Mutating a minibinder against an Actinomycetes carboxymuconolactone decarboxylase family protein

The starting design was a 93-residue helical minibinder that met its target, a carboxymuconolactone decarboxylase family protein from Actinomycetes, mainly through its first two helices. All structures here were computed, and every effect on binding is a prediction, not a measurement.

Target sequence: MRNSTCTVQCGTSAPRLRVRSRAPCHMRISQLNACACCLSIHVRDALEADETQQHIVVLPAWRDTELFTDQERAALTLAESLVKLPDSRRQDLDYGETARFLSPEQLSVISWASIVMNAFNLVSIVSRHHTPPRHNPPSSHRDGDSSQ

Starting binder: SRRELNERLIRAVEDLAFAGVDLYAGAGDREKLLDLLANAFDIYVDAVSAAGLEESPDDLFDRFYDFVRERYPDVLDGMSEDEFRDYVLEDYR

Predicted complex (target, then binder):
């Protein structure tokens, strides 16, 4: 059932992931790594894409809310697992839950996107520690950034 | 200079984002490789944004196309640069 016969949840999948499925993962990874610069960028990008403030603020509690689609929740499970690196039993459970809602191609893309984002969170953190922290570099200047 | 630092960051993002293509490329299926390349481009755009760089998807495509011509030239057989650009940038238009 899991590999050769797609579940109802695993029907036809698009060859490309929607921005919505990846965007929560980028922000969540940046929250887990406490990357302030990366978080500022992701919040700005989300607001520019008409994401609601509720969707953004509630993200750390994504498991306890229905604001995220099944595919977004699967992507978040995989992304958190890759960043937190729980024990192998937990990793297998996380992968199994993710595979119910994402195709093999989507799993690969989300995995690689998460790895890349995690790496550039660390690059950003290191770079910010070596420059005077007077203000975050602007990623894309927007009216919403004025609240800072 | 700031432009010089930005260039080094873009190249670092390229190296990481594009490595996924080599890792996940399967044997022989051109359509699958085209889909993988489009997703790698999306990862590249996302990572450039995360690095704090202000590059348009069209400008990033020029860099990406150089990578594809160098590493996967056969995937472009019978496809113009404009056709490949339209395919990759579909979600940004």
């Amino acid at each position: 059932m899991r590999n050769s016969t797609c579940t109802v949840q695993c029907g036809t999948s698009a060859p490309r992931l929607r921005v919505r499925s990846r965007a929560p993962c980028h922000m969540r990874i940046s929250q887990l790594n406490a990357c302030a610069c990366c978080l500022s960028i992701h919040v700005r990008d989300a607001l520019e894409a008409d994401e609601t403030q509720q969707h953004i603020v509630v993200l750390p509690a994504w498991r306890d809310t229905e604001l995220f689609t099944d595919q977004e929740r699967a992507a978040l499970t995989l992304a958190e697992s890759l960043v937190k690196l729980p024990d192998s039993r937990r990793q297998d459970l996380d992968y199994g839950e993710t595979a119910r809602f994402l195709s093999p191609e989507q799993l690969s893309v989300i995995s690689w996107a998460s790895i890349v984002m995690n790496a550039f969170n660390l690059v950003s953190i290191v770079s910010r520690h070596h420059t005077p922290p007077r203000h975050n570099p602007p990623s894309s200047h927007r009216d919403g950034d004025s609240s800072q | 200079s700031r432009r010089e630092l930005n260039e080094r960051l873009i190249r670092a993002v390229e190296d990481l984002a594009f490595a996924g293509v080599d890792l996940y490329a399967g044997a022989g299926d051109r359509e699958k490789l085209l889909d993988l390349l489009a997703n790698a481009f999306d990862i590249y755009v996302d990572a450039v944004s995360a690095a704090g760089l202000e590059e348009s998807p069209d400008d990033l495509f020029d860099r990406f196309y150089d990578f594809v011509r160098e590493r996967y030239p056969d995937v472009l057989d019978g496809m113009s640069e404009d056709e490949f650009r339209d395919y990759v940038l579909e979600d940004y238009r």

Binder helix 1 lay along the target's W112 and F120. On helix 2, I43 rested against target W112, A113 and V116, while D42 formed salt bridges with target R16 and R22, and D46 with R22. Helix 4 added backbone hydrogen bonds from Y87 and V88 to target R16. Each round mutated the running best and was compared with it.

1. Y24F/I43M decreased predicted affinity. Y24 had rested on target S108 and W112, and I43 on the neighboring hydrophobic patch, but the variant could not be placed reliably. Either the lost hydroxyl or the switch from branched isoleucine to flexible methionine could have been responsible. The starting design stayed.

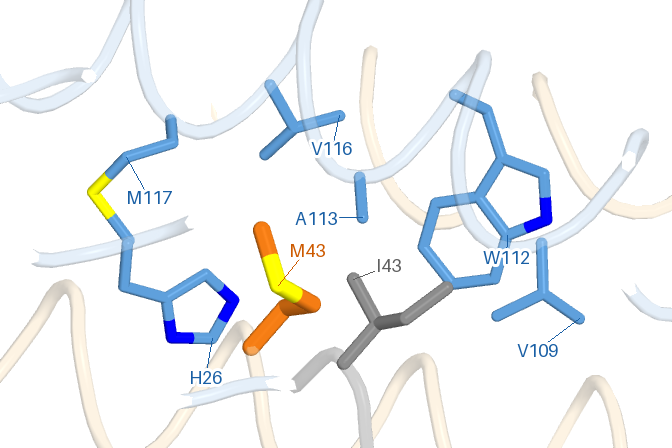
I43M near target W112, A113 and V116, with the old side chain in gray, the new one in orange and target residues in blue. These views use one predicted model apiece and draw its polar contacts as dashes; the text counts only contacts that most of the models share.

2. With L53I, predicted affinity decreased and the binding position became uncertain. L53 sat in a binder loop without consistently touching the target, so the contacts do not explain the result. The mutation was dropped.

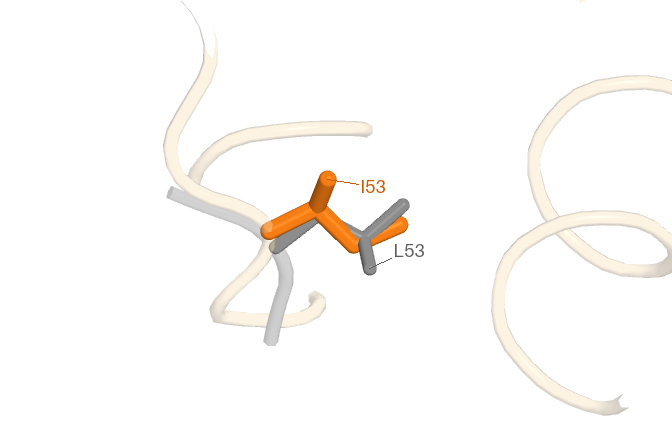
L53I, with no target residue near enough to draw.

3. V13A/D91E increased predicted affinity greatly. On helix 1, A13 still met target F120, as valine had. In the tail, D91 had only grazed target R16, whereas E91 lay against R18, plausibly helped by glutamate's longer reach. The binder also shifted: E54 gained a salt bridge with target R44, while the A17 and I43 interactions with target W112 and the D46 hydrogen bond to target H26 were lost. Neither mutation can take the credit alone, and the pair became the running best.

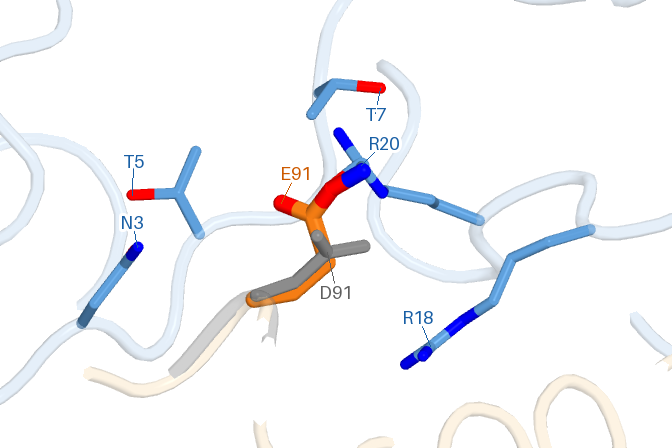
D91E near target R18 and R20, with the old binder laid onto the new pose.

4. Predicted affinity decreased sharply with D42Q/V88E. Both positions had engaged target R18, D42 on helix 2 through a salt bridge and V88 on helix 4 through a backbone hydrogen bond. The variant had no dependable placement and was discarded. Neutral glutamine cannot form that salt bridge, though V88E may also have contributed.

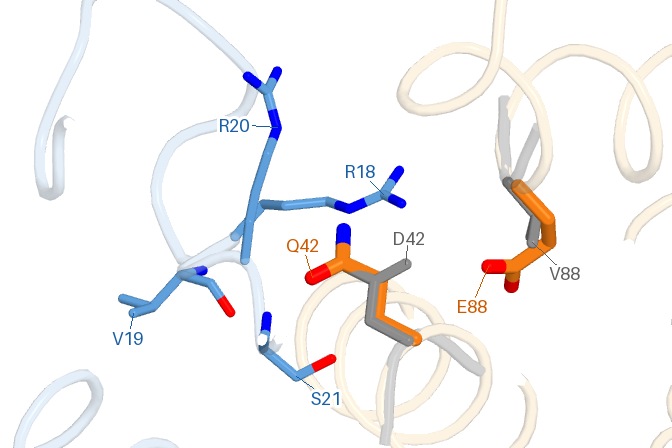
D42Q/V88E near target R18, V19 and R20, with the variant laid onto the earlier design's pose.

5. Y87L brought an increase in predicted affinity. On helix 4, Y87 had only brushed target R18, but L87 made a backbone hydrogen bond to it. New contacts also linked binder D46 to target R20 and binder A50 to target C38, and E91 hydrogen-bonded to target S21. The smaller side chain may have let the binder settle closer to the arginine-rich stretch. This became the running best.

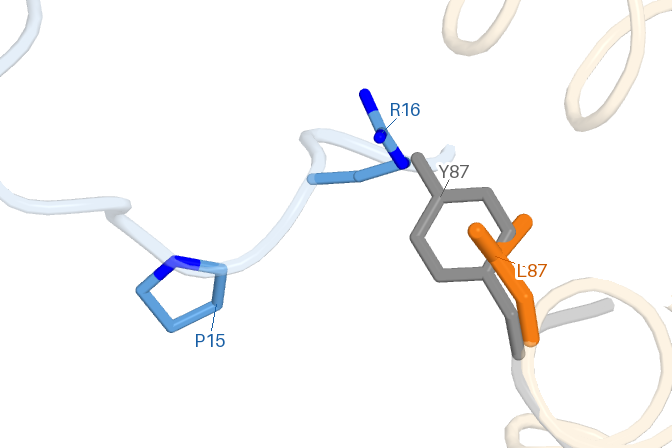
Y87L near target P15 and R16.

6. For N39V/I43L, the decrease in predicted affinity was large. On helix 2, N39 had hydrogen-bonded to the backbone of target L17 and V19, while I43 had lain against target W112, A113 and V116. No reliable complex emerged, and the pair was dropped. Valine lacks the amide for those bonds, and leucine may have fitted the patch less well, but this round could not separate the two.

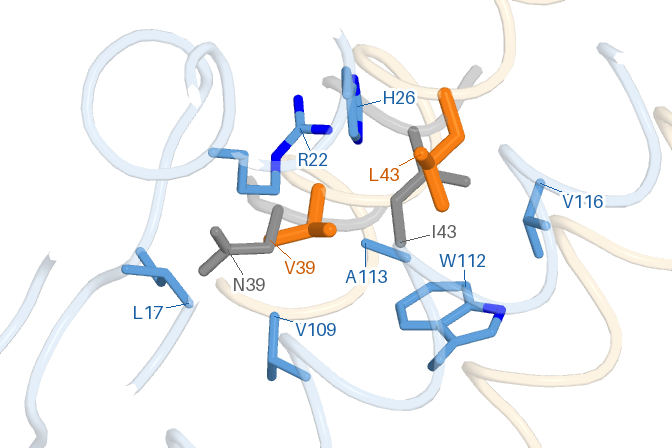
N39V/I43L near target L17, V109, W112, A113 and V116.

7. L16M/L23D, both on helix 1, decreased predicted affinity substantially. M16 kept leucine's contacts with target V116 and F120 but not its backbone hydrogen bond to W112. D23 lost the faint contact L23 had made with target W112, and A50 lost its interactions with target C38 and S124. A charge beside that aromatic ring may have been unfavorable, although the methionine could share the blame. Neither was kept.

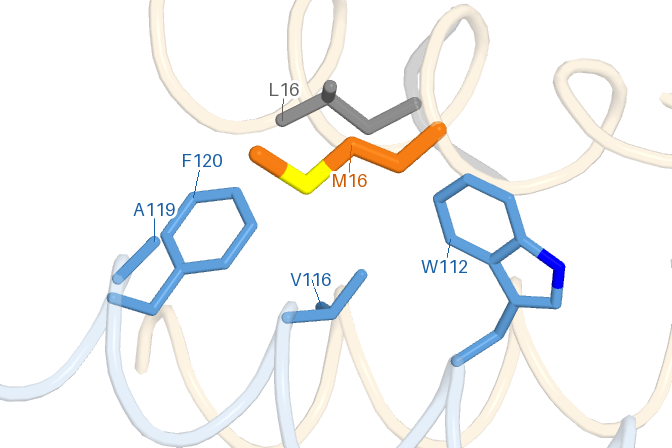
L16M near target W112, V116 and F120.

8. L34W caused a large decrease in predicted affinity. Neither side chain at this helix 2 position made lasting contact with the target, yet the binder moved. D46 lost its salt bridge with target R20, and A50 left target C38. The effect was presumably indirect, perhaps from a bulky ring disturbing the binder's own helices. L34 stayed.

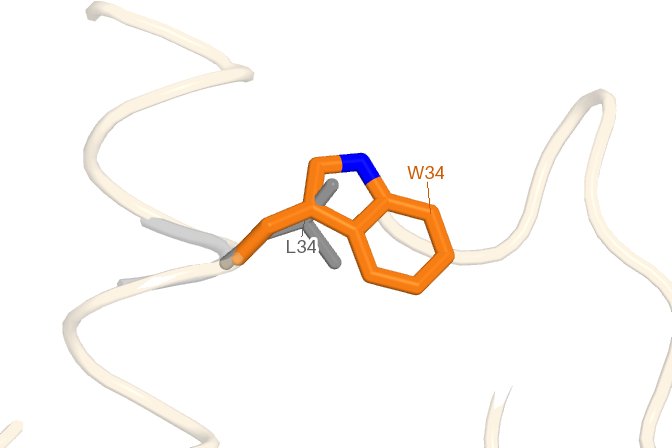
L34W, with the old binder laid onto the new pose and no target residue near enough to draw.

9. Predicted affinity decreased steeply with L34F/N39E. L34 had been away from the interface, while N39 had touched target R18 and V109 and bonded to the backbone of target L17 and V19. The variant's position was unresolved, and it was discarded. Glutamate cannot donate hydrogen bonds as asparagine does, but another aromatic at position 34 was also a plausible cause.

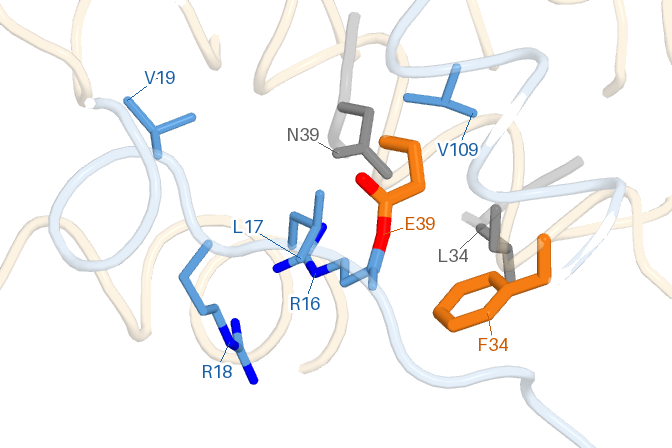
L34F/N39E near target L17, R18, V19 and V109.

10. L23Q decreased predicted affinity by a wide margin. Glutamine only skimmed target W112, as leucine had, but the binder shifted. Binder A19, K32 and D42 gained contacts with target W112, E105 and R22, respectively, while the L16 hydrogen bond to target W112 and the D46 salt bridge to target R20 disappeared. Together with round 7, this suggested that a hydrophobic residue here helps position helix 1. L23 was retained.

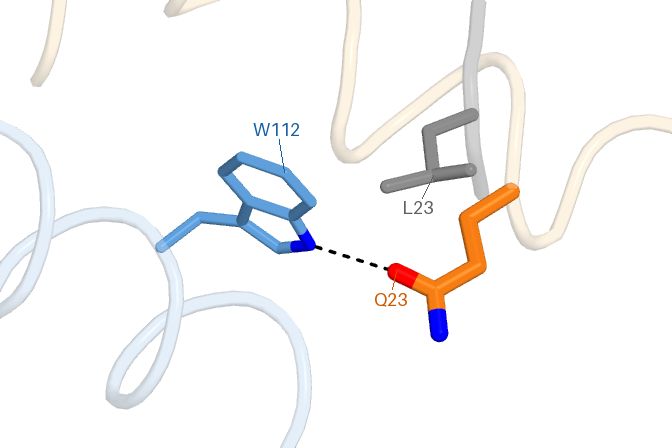
L23Q beside target W112.

11. A17S/Y24A produced a large decrease in predicted affinity. On helix 1, A17 had lightly touched target W112, and Y24 had covered target S108 and W112. The variant could not be positioned with any certainty and was dropped. Losing the ring may have mattered, though the ring-preserving Y24F also fared worse in round 1, and both came with a second mutation.

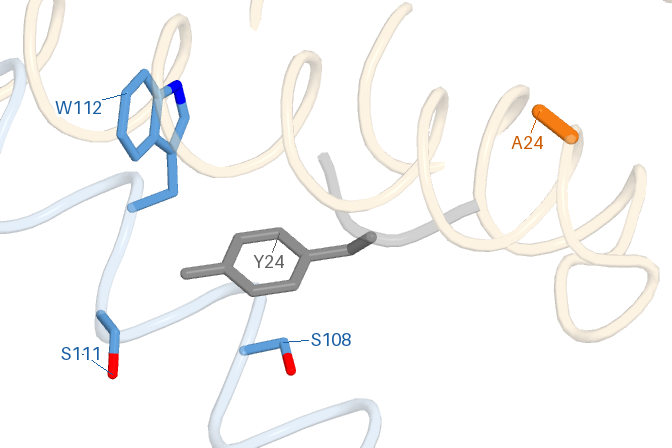
Y24A near target S108 and W112, with the variant laid onto the earlier design's pose.

12. With Y92D, predicted affinity decreased markedly. The tail tyrosine had lain against target R20, whereas aspartate merely grazed target V19. The binder moved, losing the N39 hydrogen bond to target L17, the D46 contact with target R20 and the A50 contact with target C38. A broad ring apparently suited this arginine better than a short acid, despite the complementary charge. Y92 stayed.

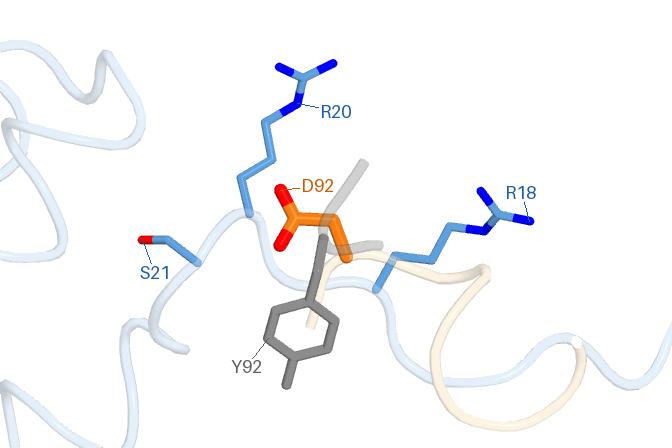
Y92D near target R18, R20 and S21.

13. D42E/V88W decreased predicted affinity heavily. D42 had formed a salt bridge with target R18 and touched R20, and V88 had made a backbone hydrogen bond to target R18. The variant's placement was unreliable, so it was set aside. Charge was preserved this time. Both this round and round 4 lengthened side chain 42 and enlarged side chain 88, so space may be tight at either.

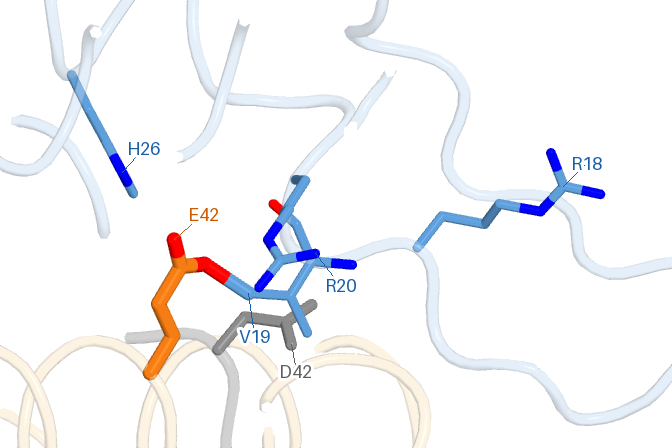
D42E near target R18, R20 and H26.

14. Predicted affinity decreased considerably with A50L/G52M. Near the end of helix 2, L50 kept alanine's contacts with target C38 and F120 and reached H42, but lost M117 and the backbone hydrogen bond to target S124. In the following loop, M52 rested on target C37, I41 and R128, where glycine had been only lightly engaged. D46 traded target R20 for M117, and E91 lost its bond to target S21. The added bulk may have pushed helix 2 out of place, and the pair was dropped.

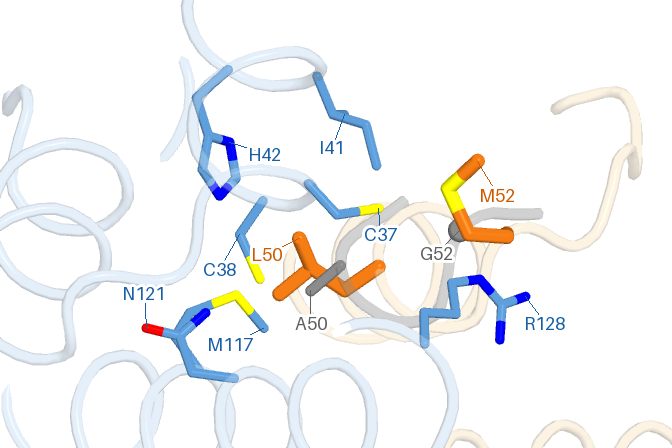
A50L/G52M near target C37, C38, I41, H42, M117 and R128.

15. S49A/F67A increased predicted affinity. A49 touched target I41 just as serine had, position 67 on helix 3 stayed clear of the target, and N39 gained a contact with target V19. Alanine favors helices and may suit a nonpolar neighbor better than serine, but the contacts changed little and neither mutation was tested alone. Both were carried forward.

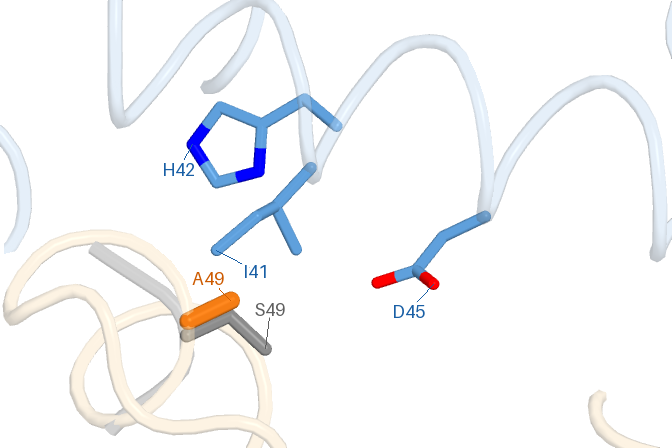
S49A near target I41, H42 and D45.

The overall best was V13A/S49A/F67A/Y87L/D91E, with a confidently modeled interface and much higher predicted affinity than the starting design.

Final binder: SRRELNERLIRAAEDLAFAGVDLYAGAGDREKLLDLLANAFDIYVDAVAAAGLEESPDDLFDRFYDAVRERYPDVLDGMSEDEFRDLVLEEYR

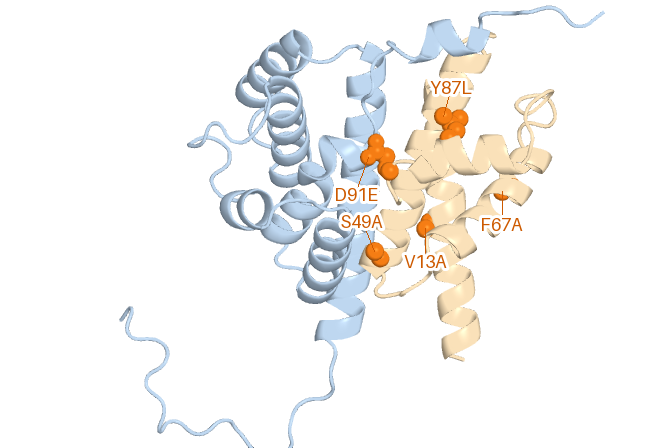
The final complex, with the target in pale blue, the binder in pale orange and side chains that differ from the start as orange spheres.

On the target helix carrying W112, V116 and F120, the predictions favor a mostly hydrophobic binder face: L16, L23, Y24 and I43, with alanine at 13. Near target C38, I41 and M117, they favor small side chains, namely binder A49, A50 and G52.

Around target R18 to S21, they favor a mix of chemistry. Binder D42 and D46 supply short acids for the arginines, N39 an amide for the backbone, E91 a longer acid and Y92 a ring against target R20. Binder L87 and V88 add backbone hydrogen bonds to target R18, while K32 and E54 pair with target E105 and R44.

The predictions argue against polar residues at binder position 23, aromatics at 34, aspartate at 92, isoleucine at 53, and enlarging 50 and 52 together. They also favor leaving 24, 39, 42, 43 and 88 unchanged, although those positions were only mutated in pairs.